Client: My target is a GRF-type domain-containing protein from Lactuca, with this sequence: MVICTCGSVAVRVTSWTDLNPGRRFWSCARNGRSCPFLGWVDDLMCHRAVDVIPGLLRRMNNVQMMLIQARADVVKLKWMLILSWFFFFRLYTYALSSSWIWGCIWNIGMEWKELRPFIKDWNGMSCVHLSKIGME

The starting design is a 78-residue minibinder: GAHFHHFEHHLSRQKNLPPAARRNMRLRQAKLDELARGRRELRAEGLSERQRAQVDRVFDELIARFEAPAERQLSRYQ

Structure prediction before any mutation:
């Protein structure tokens, strides 16, 4: 058991530097500003490990970055698609509402001309059924 | 081909996942395969027992760091 000069028990921490990949060292659990480096737990890594592990770690990190980027791209495309559908759906319903309004006006005009001799007052378009809730 | 049995196992598990999840599983498996190759390469060196234990400890930590929680959860539910 290694104890720091501050009195805290040291813990084993793994280095991932290019010179000491995977080599454990003693680190103060408190890790205060005045806590010194307490030395290495492991012997020097063999030469081959120093050659292989940093490159492998970088390659693994690149794959992880590709995964993160790919997930972000999928999320971005999903939101772009959803917003695009909402945009076109809103335009479609707005155009449909306009078409319905024009169709209602046209139909009322057609019925008004055809039924002019017997026309009931349709000025309120059924909203004038004398109901106060109907608003006029 | 010669790797058909390995892909058959992975493909049957991937059939029940969204396409994005299948791609992420393949990328993570490629990452794990890369780690296994690196371990085999270093174990092929004439390492002492102490050095071999250190190499194995390092690769165990690398695998734990990069192992996907989703892949681990799928394994548990199998």
């Amino acid at each position: 058991m290694v104890i720091c000069t501050c009195g805290s028990v040291a813990v084993r921490v793994t280095s991932w530097t290019d010179l000491n990949p995977g080599r454990r060292f003693w680190s103060c659990a408190r890790n205060g500003r005045s806590c010194p480096f307490l030395g290495w737990v492991d012997d020097l890594m063999c030469h081959r490990a120093v050659d292989v592990i940093p490159g492998l770690l970088r390659r693994m990190n690149n794959v992880q970055m590709m995964l993160i980027q790919a997930r972000a791209d999928v999320v971005k495309l999903k939101w772009m698609l959803i917003l695009s559908w909402f945009f076109f759906f809103r335009l479609y319903t707005y155009a449909l509402s306009s078409s319905w309004i024009w169709g209602c006006i046209w139909n009322i005009g057609m019925e008004w001309k055809e039924l002019r001799p017997f026309i009931k007052d349709w000025n309120g378009m059924s909203c004038v059924h004398l109901s106060k809730i109907g608003m006029e | 081909g010669a790797h058909f049995h390995h892909f058959e196992h992975h493909l049957s598990r991937q059939k029940n996942l969204p396409p994005a999840a299948r791609r992420n599983m393949r990328l993570r498996q490629a990452k794990l395969d890369e780690l296994a190759r690196g371990r085999r390469e270093l174990r092929a060196e004439g390492l002492s027992e102490r050095q071999r234990a250190q190499v194995d400890r390092v690769f165990d930590e690398l695998i734990a760091r990069f192992e996907a929680p989703a892949e681990r959860q799928l394994s548990r539910y199998q």

How does it sit on the target?

Consultant: The structures and binding outcomes here are all computed, with no measurements behind them. The binder's second helix lies along a helical stretch of the target, with binder Lys31, Glu34 and Leu35 around target Met60, and binder Leu42 against target Arg48, Ala49, Val52 and Ile53. On the third helix, binder Val58, Glu61, Leu62 and Arg65 gather around Trp16 in a target loop. Salt bridges join binder Glu34 to target Arg59, binder Glu41 and Glu45 to target Arg48, and binder Arg57 to target Asp42.

Client: Call the best design so far the template. I need a binder at least that good. Does a step combining Arg23 to Val, Leu42 to Tyr and Gln51 to Ile clear the bar?

Consultant: No, it is predicted to fall far short. The variant cannot be placed reliably, so its contacts are unknown. Binder Arg23 and Gln51 only graze the target, whereas Leu42 nestles against its helix. Tyrosine may be too bulky there, though this step doesn't isolate it.

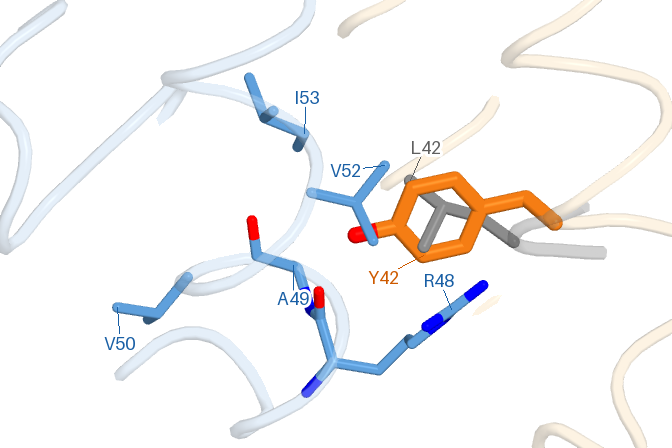
Leu42 to Tyr near target Arg48, Ala49, Val52 and Ile53, with the old side chain gray, the new one orange and target residues blue. In every panel, a dashed line is a polar contact in that particular model; the description keeps to bonds found in a majority of the models.

Client: Does Glu34 to Phe tend to improve or spoil binding?

Consultant: It tends to spoil predicted binding. Binder Glu34 rests on target Leu56 and Met60 while pairing with target Arg59. No dependable arrangement emerges with phenylalanine, but it cannot form that salt bridge, which plausibly explains the loss.

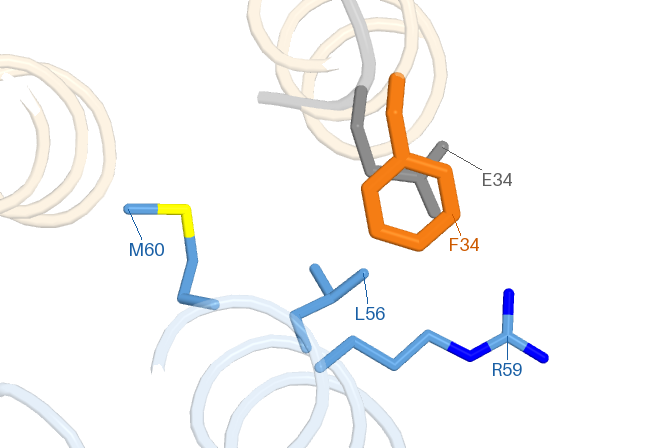
Glu34 to Phe beside target Leu56, Arg59 and Met60.

Client: Verdict on Leu32 to Asn, Glu34 to Tyr and Leu42 to Glu?

Consultant: Detrimental, as modelled, and the binder's placement is uncertain. Binder Leu32 has no consistent target contact to lose. Tyrosine removes the charge facing target Arg59, and glutamate puts a charge where leucine meets target Val52 and Ile53. Either could hurt.

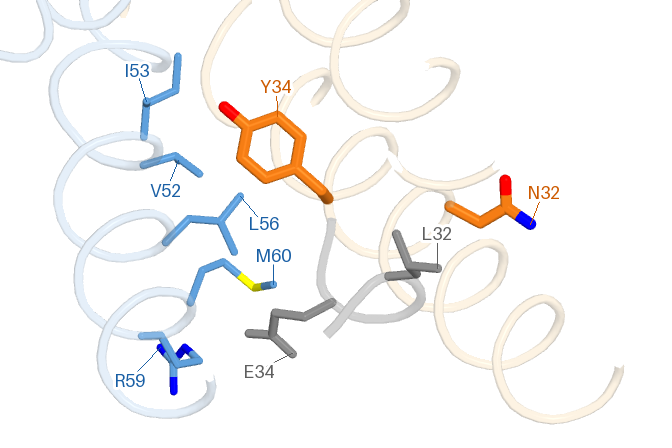
Glu34 to Tyr and Leu32 to Asn, overlaid on the earlier design's pose, with target Leu56, Arg59 and Met60.

Client: Does Lys31 to Met weaken or strengthen binding?

Consultant: It greatly strengthens predicted binding, and this variant becomes the template. Binder Lys31 lies against target Met60 and Val63 and hydrogen-bonds to target Gln64. Methionine gives up that bond, keeps both nonpolar neighbours and adds target Arg59. A flexible, uncharged side chain probably suits this greasy patch better than a positive one near an arginine.

The binder also shifts. Its Val58 reaches target Ile53, its Leu62 reaches target Met60, and its Arg65 makes a backbone hydrogen bond with target Gln64, while binder Leu27, Leu35 and Leu42 lose some packing.

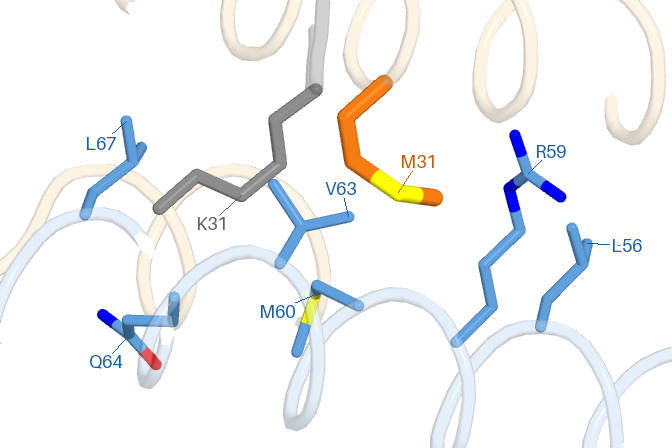
Lys31 to Met among target Arg59, Met60, Val63 and Gln64.

Client: Does Val58 to Trp leave the target bound more firmly than the template does?

Consultant: No, far less firmly, by prediction. Binder Val58 fits among target Trp16, Gly22 and Ile53. Tryptophan keeps target Ile53 and picks up Met45, but loses Trp16 and Gly22. Its large ring seems not to fit the space beside that loop.

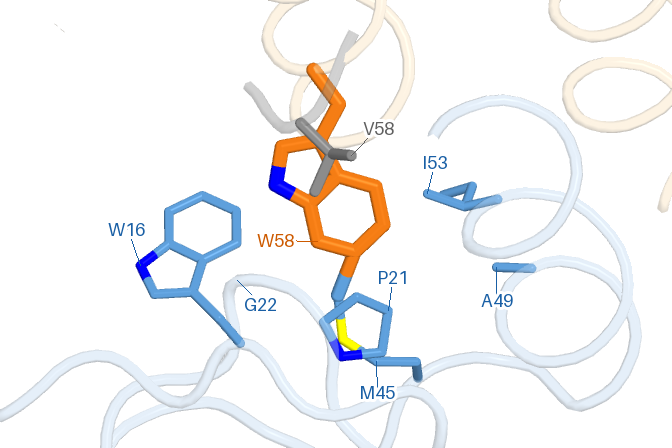
Val58 to Trp with target Trp16, Gly22, Met45 and Ile53.

Client: I'm curious whether Leu35 to Trp, Glu61 to Ser and Gln78 to Tyr give a firmer hold.

Consultant: No, the expected hold is much looser. Binder Trp35 gains packing against target Leu56 and Met60, and binder Tyr78 reaches target Phe25 and Phe37 and adds backbone hydrogen bonds. However, binder Ser61 lacks glutamate's hydrogen bond to target Thr14, and binder Gln54 leaves target Asp42. Those losses may matter, but the blame can't be assigned. Added contacts alone don't make a better design.

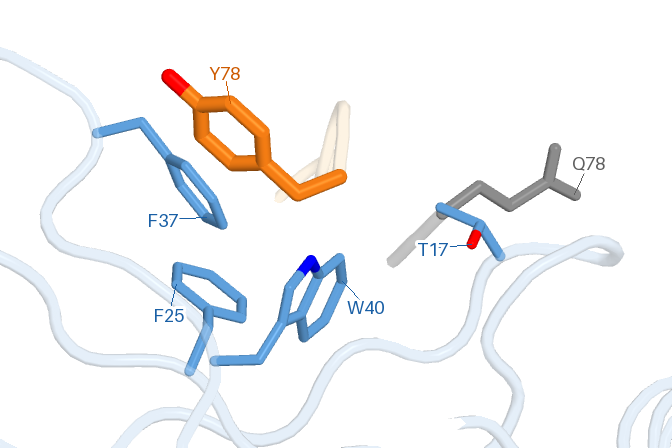
Gln78 to Tyr near target Thr17, Phe25 and Phe37, with the old binder overlaid on the new pose.

Client: Does Val58 to Ala at least match the template?

Consultant: Yes, it is predicted to surpass it, so Ala58 joins Met31 in the template. Alanine only brushes target Trp16, Gly22 and Ile53, where valine presses against them. Meanwhile binder Glu61 gains packing with target Thr14, and binder Leu62 with target Leu57. The smaller side chain may let its neighbours settle more comfortably.

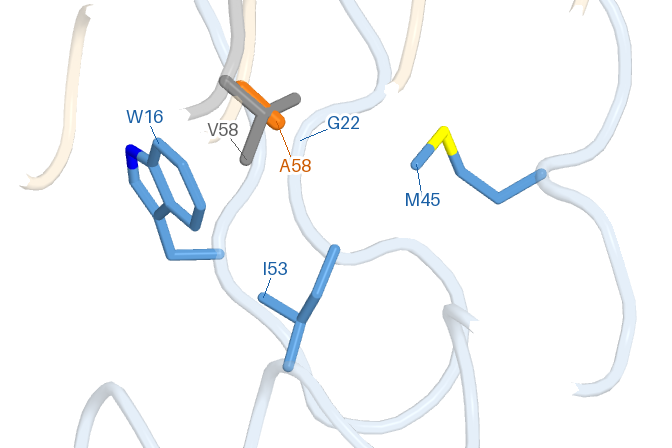
Val58 to Ala with target Trp16, Gly22 and Ile53.

Client: Would Met31 to Gln improve binding or spoil it?

Consultant: It is expected to spoil it. Glutamine still touches target Met60 and Val63, and it hydrogen-bonds to target Gln64 and the Met60 backbone. But it loses target Arg59 and the binder moves, taking its Leu62 off target Leu57 and Met60 and its Phe66 off target Val63. The polar bonds apparently don't repay the lost hydrophobic packing.

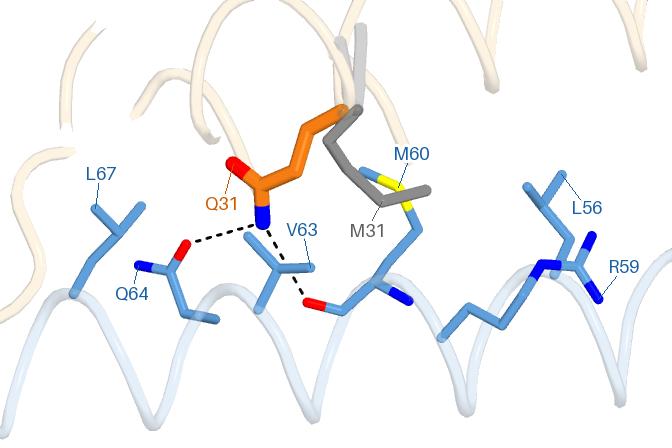
Met31 to Gln among target Arg59, Met60, Val63 and Gln64.

Client: Your verdict on Pro69 to Ser?

Consultant: Neutral in the predictions, so the template stays. Binder Pro69 has no lasting target contact, while serine meets target Gln64. Further along, binder Gln73 and Arg76 reach target Ile68 and Arg71 respectively, but binder Leu62 loses target Leu57. Replacing proline may relax the helix, though with no net benefit here.

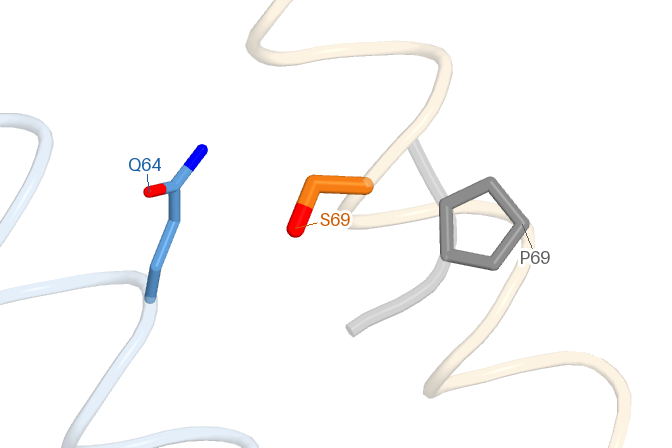
Pro69 to Ser beside target Gln64.

Client: Any binding penalty from Glu45 to Tyr, Arg65 to Val and Phe66 to Tyr?

Consultant: Yes, a predicted penalty. Binder Tyr45 stays against target Arg48. Binder Val65 trades a backbone hydrogen bond with target Gln64 for packing against it and Met60, while binder Tyr66 loses touch with that glutamine. The binder moves, and its Leu42 leaves target Ile53. That rearrangement may be the cost, but no single mutation can be blamed.

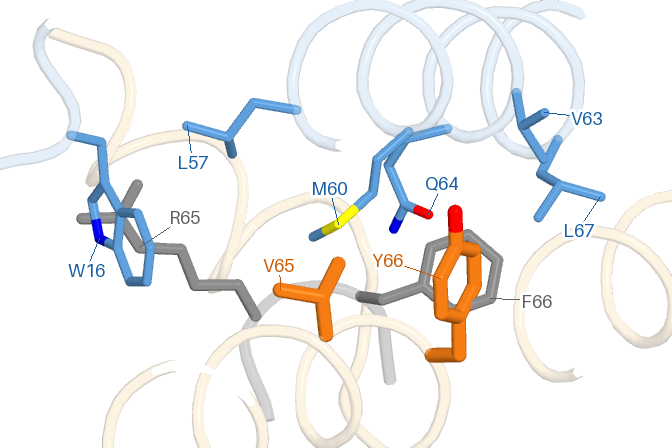
Phe66 to Tyr and Arg65 to Val near target Met60, Val63 and Gln64.

Client: Do Met31 to Gln, Ile63 to Val and Tyr77 to Phe weaken or strengthen binding?

Consultant: They weaken modelled binding. Binder positions 63 and 77 have no regular target partner before or after. Binder Gln31 makes the same hydrogen bonds as it does alone, and binder Leu62 and Phe66 lose the same packing, so glutamine is the likely cause.

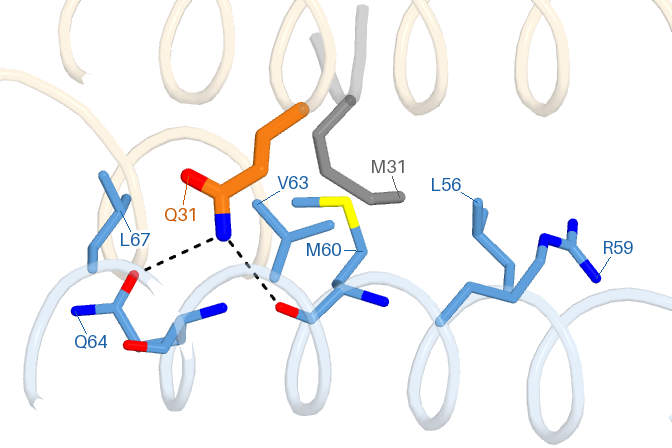
Met31 to Gln with target Met60, Val63 and Gln64.

Client: Does Arg76 to Val leave the target held more firmly?

Consultant: No, about as firmly, by prediction. Neither side chain keeps in touch with the target here, which fits the lack of effect. The template is unchanged.

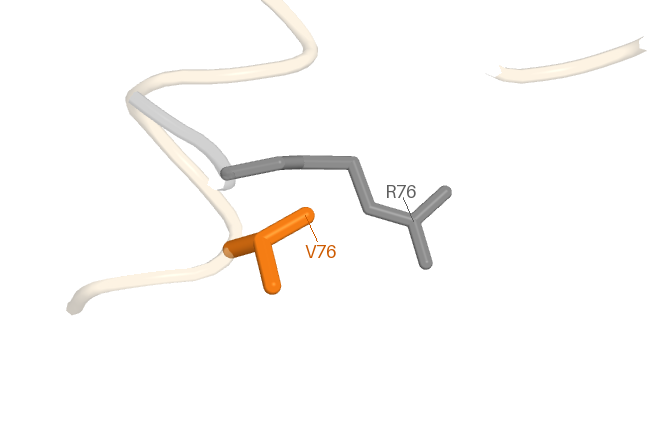
Arg76 to Val, with no target residue close enough to draw.

Client: Is Glu34 to Asp at least as good as the template?

Consultant: Yes, it is predicted to roughly match it, though it isn't carried forward. The shorter aspartate loses target Leu56 but preserves the salt bridge to target Arg59. Set beside the phenylalanine result, this suggests that charge matters more than packing at binder position 34.

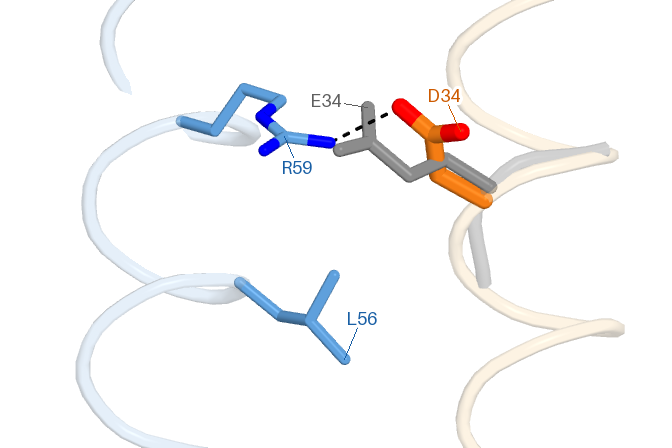
Glu34 to Asp beside target Leu56 and Arg59.

Client: Does Gln73 to His tend to help or harm binding?

Consultant: It seems to do neither in the predictions. Binder Gln73 only skims target Gln64, and histidine finds no stable partner, so little is at stake.

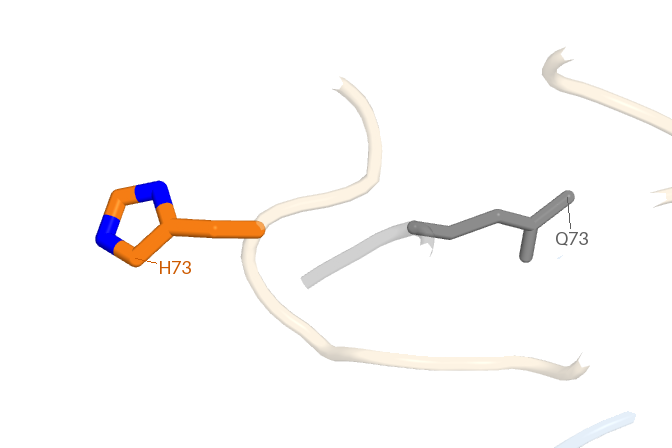
Gln73 to His, with the old binder overlaid on the new pose and no target residue near enough to draw.

Client: Verdict on Leu35 to Phe, Arg57 to Leu and Ala58 to Ile?

Consultant: Strongly detrimental, as computed. Binder Phe35 adds contact with target Met60, but binder Leu57 cannot keep arginine's salt bridge to target Asp42. Binder Ile58 presses on target Trp16, Gly22, Met45 and Ile53, while its neighbours Phe59 and Leu62 lose packing against the target helix. Both the missing charge and the renewed bulk could contribute.

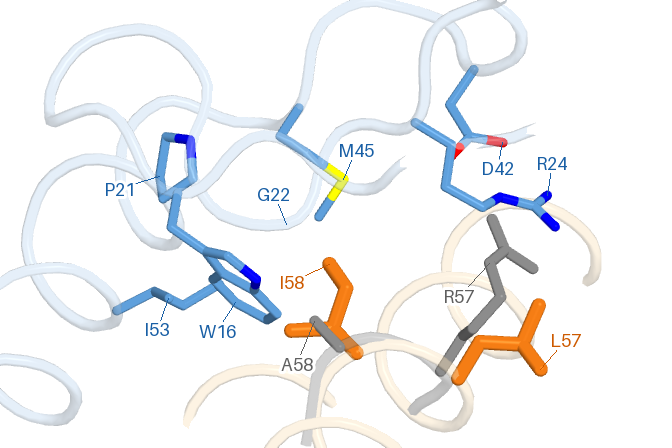
Ala58 to Ile and Arg57 to Leu with target Trp16, Arg24, Asp42 and Ile53.

Client: Any penalty from Glu34 to Asp, Gln54 to Phe and Ala58 to Leu?

Consultant: Yes, a large one is predicted. Binder Asp34 keeps its salt bridge and is neutral alone, which points toward the other mutations. Binder Phe54 gains target Gly22 and Arg23 but gives up a hydrogen bond to the backbone of target Asp43. Binder Leu58 fills the space by target Trp16, and binder Leu47 and Glu61 lose packing with target Cys46 and Thr14 respectively. Crowding is again plausible.

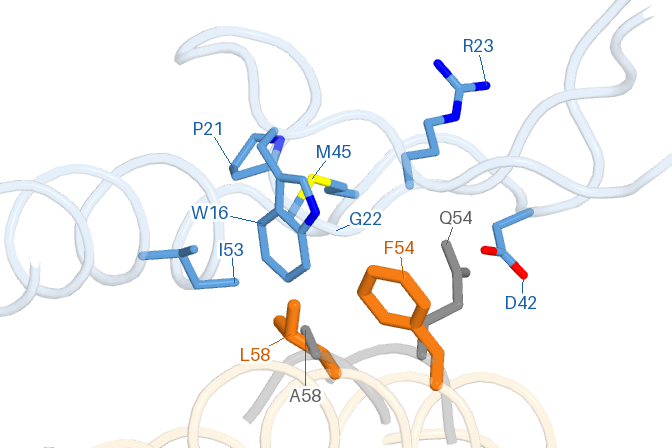
Gln54 to Phe and Ala58 to Leu with target Trp16, Gly22, Asp42 and Met45.

Client: Is binding weaker or stronger with Asn24 to Tyr, Leu62 to Phe and Gln73 to Arg?

Consultant: Much weaker, as modelled. The contacts don't explain it, since each new residue keeps its predecessor's partners. Binder Tyr24 meets target Leu67, binder Phe62 meets target Trp16, Leu57 and Met60, and binder Arg73 grazes target Gln64.

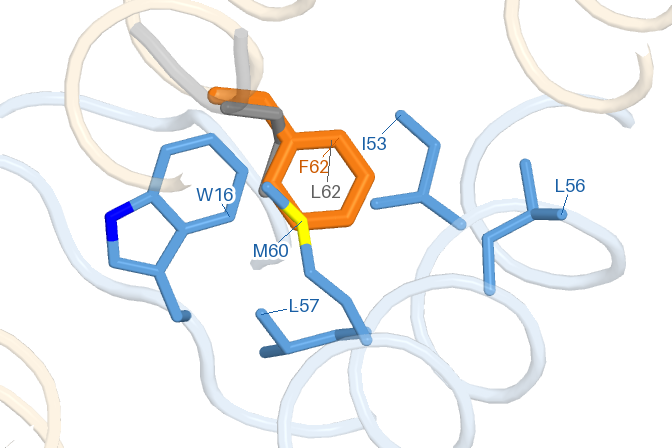
Leu62 to Phe among target Trp16, Leu57 and Met60.

Client: I'm curious whether Arg28 to Val, Pro69 to Ser and Arg76 to Val hold the target more firmly than the template does.

Consultant: Yes, more firmly in the predictions, and this becomes the template. None of the old residues engages the target consistently. Now binder Val28 lies against target Leu67, binder Ser69 meets target Gln64, and binder Val76 rests on target Arg71 and Val74, with a backbone hydrogen bond to target Lys78. Binder Arg72 and Gln73 also join in, although binder Leu62 loses target Leu57.

The gain may come from extending the interface along the target helix. Binder Ser69 and Val76 are each neutral alone, and Val28 never appears alone, so either Val28 or the combination could be responsible.

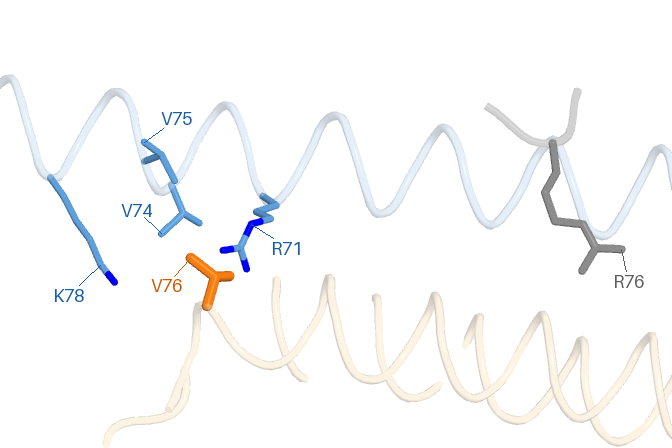
Arg76 to Val near target Arg71, Val74 and Lys78, with the old binder overlaid on the new pose.

Client: Does Glu45 to Asp clear the bar this template sets?

Consultant: Yes, it is expected to be about level, and the template keeps glutamate. In the binder's loop, Glu45 leans on target Arg48, whereas aspartate makes a backbone hydrogen bond with it. That looks like an even exchange.

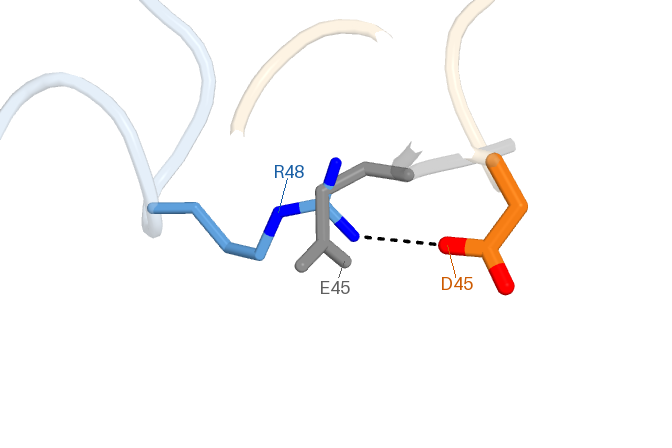
Glu45 to Asp beside target Arg48.

Client: Which design comes out best overall?

Consultant: The one carrying Arg28 to Val, Lys31 to Met, Val58 to Ala, Pro69 to Ser and Arg76 to Val. It is predicted to bind far better than the start, with a confidently modelled interface: GAHFHHFEHHLSRQKNLPPAARRNMRLVQAMLDELARGRRELRAEGLSERQRAQVDRAFDELIARFEASAERQLSVYQ

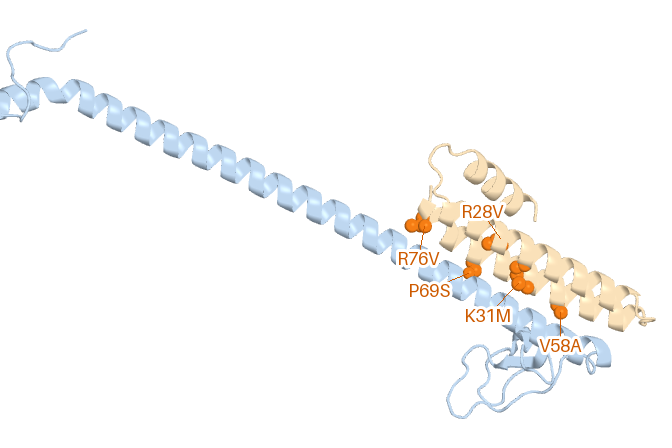
The whole final complex, with the target pale blue, the binder pale orange and side chains that differ from the start as orange spheres.

Client: So what does this target want from a binder?

Consultant: The predictions favor a hydrophobic face along the target's helical stretch. Binder Met31, Leu35, Leu42, Phe59, Leu62 and Phe66 together cover target Ile53, Leu56, Met60 and Val63. The clearest preferences are methionine over lysine or glutamine at binder position 31, and a small alanine at binder position 58, beside target Trp16.

Around that core, they favor an acidic residue at binder position 34, facing target Arg59. The best design also keeps binder Glu41 paired with target Arg48, and binder Gln54, Arg57 and Glu61 bonded to target Asp43, Asp42 and Thr14 respectively, though no step isolates their value. Binder Val28, Ser69 and Val76 are favored as a set that carries contact onward to target Val74.

The predictions argue against bulk at binder position 58, a polar residue at 31 and an aromatic one at 34. More tentatively, since the evidence comes from combined mutations, they discourage replacing binder Leu42 or Leu62, or trading polar bonds at the edge for extra hydrophobic contact.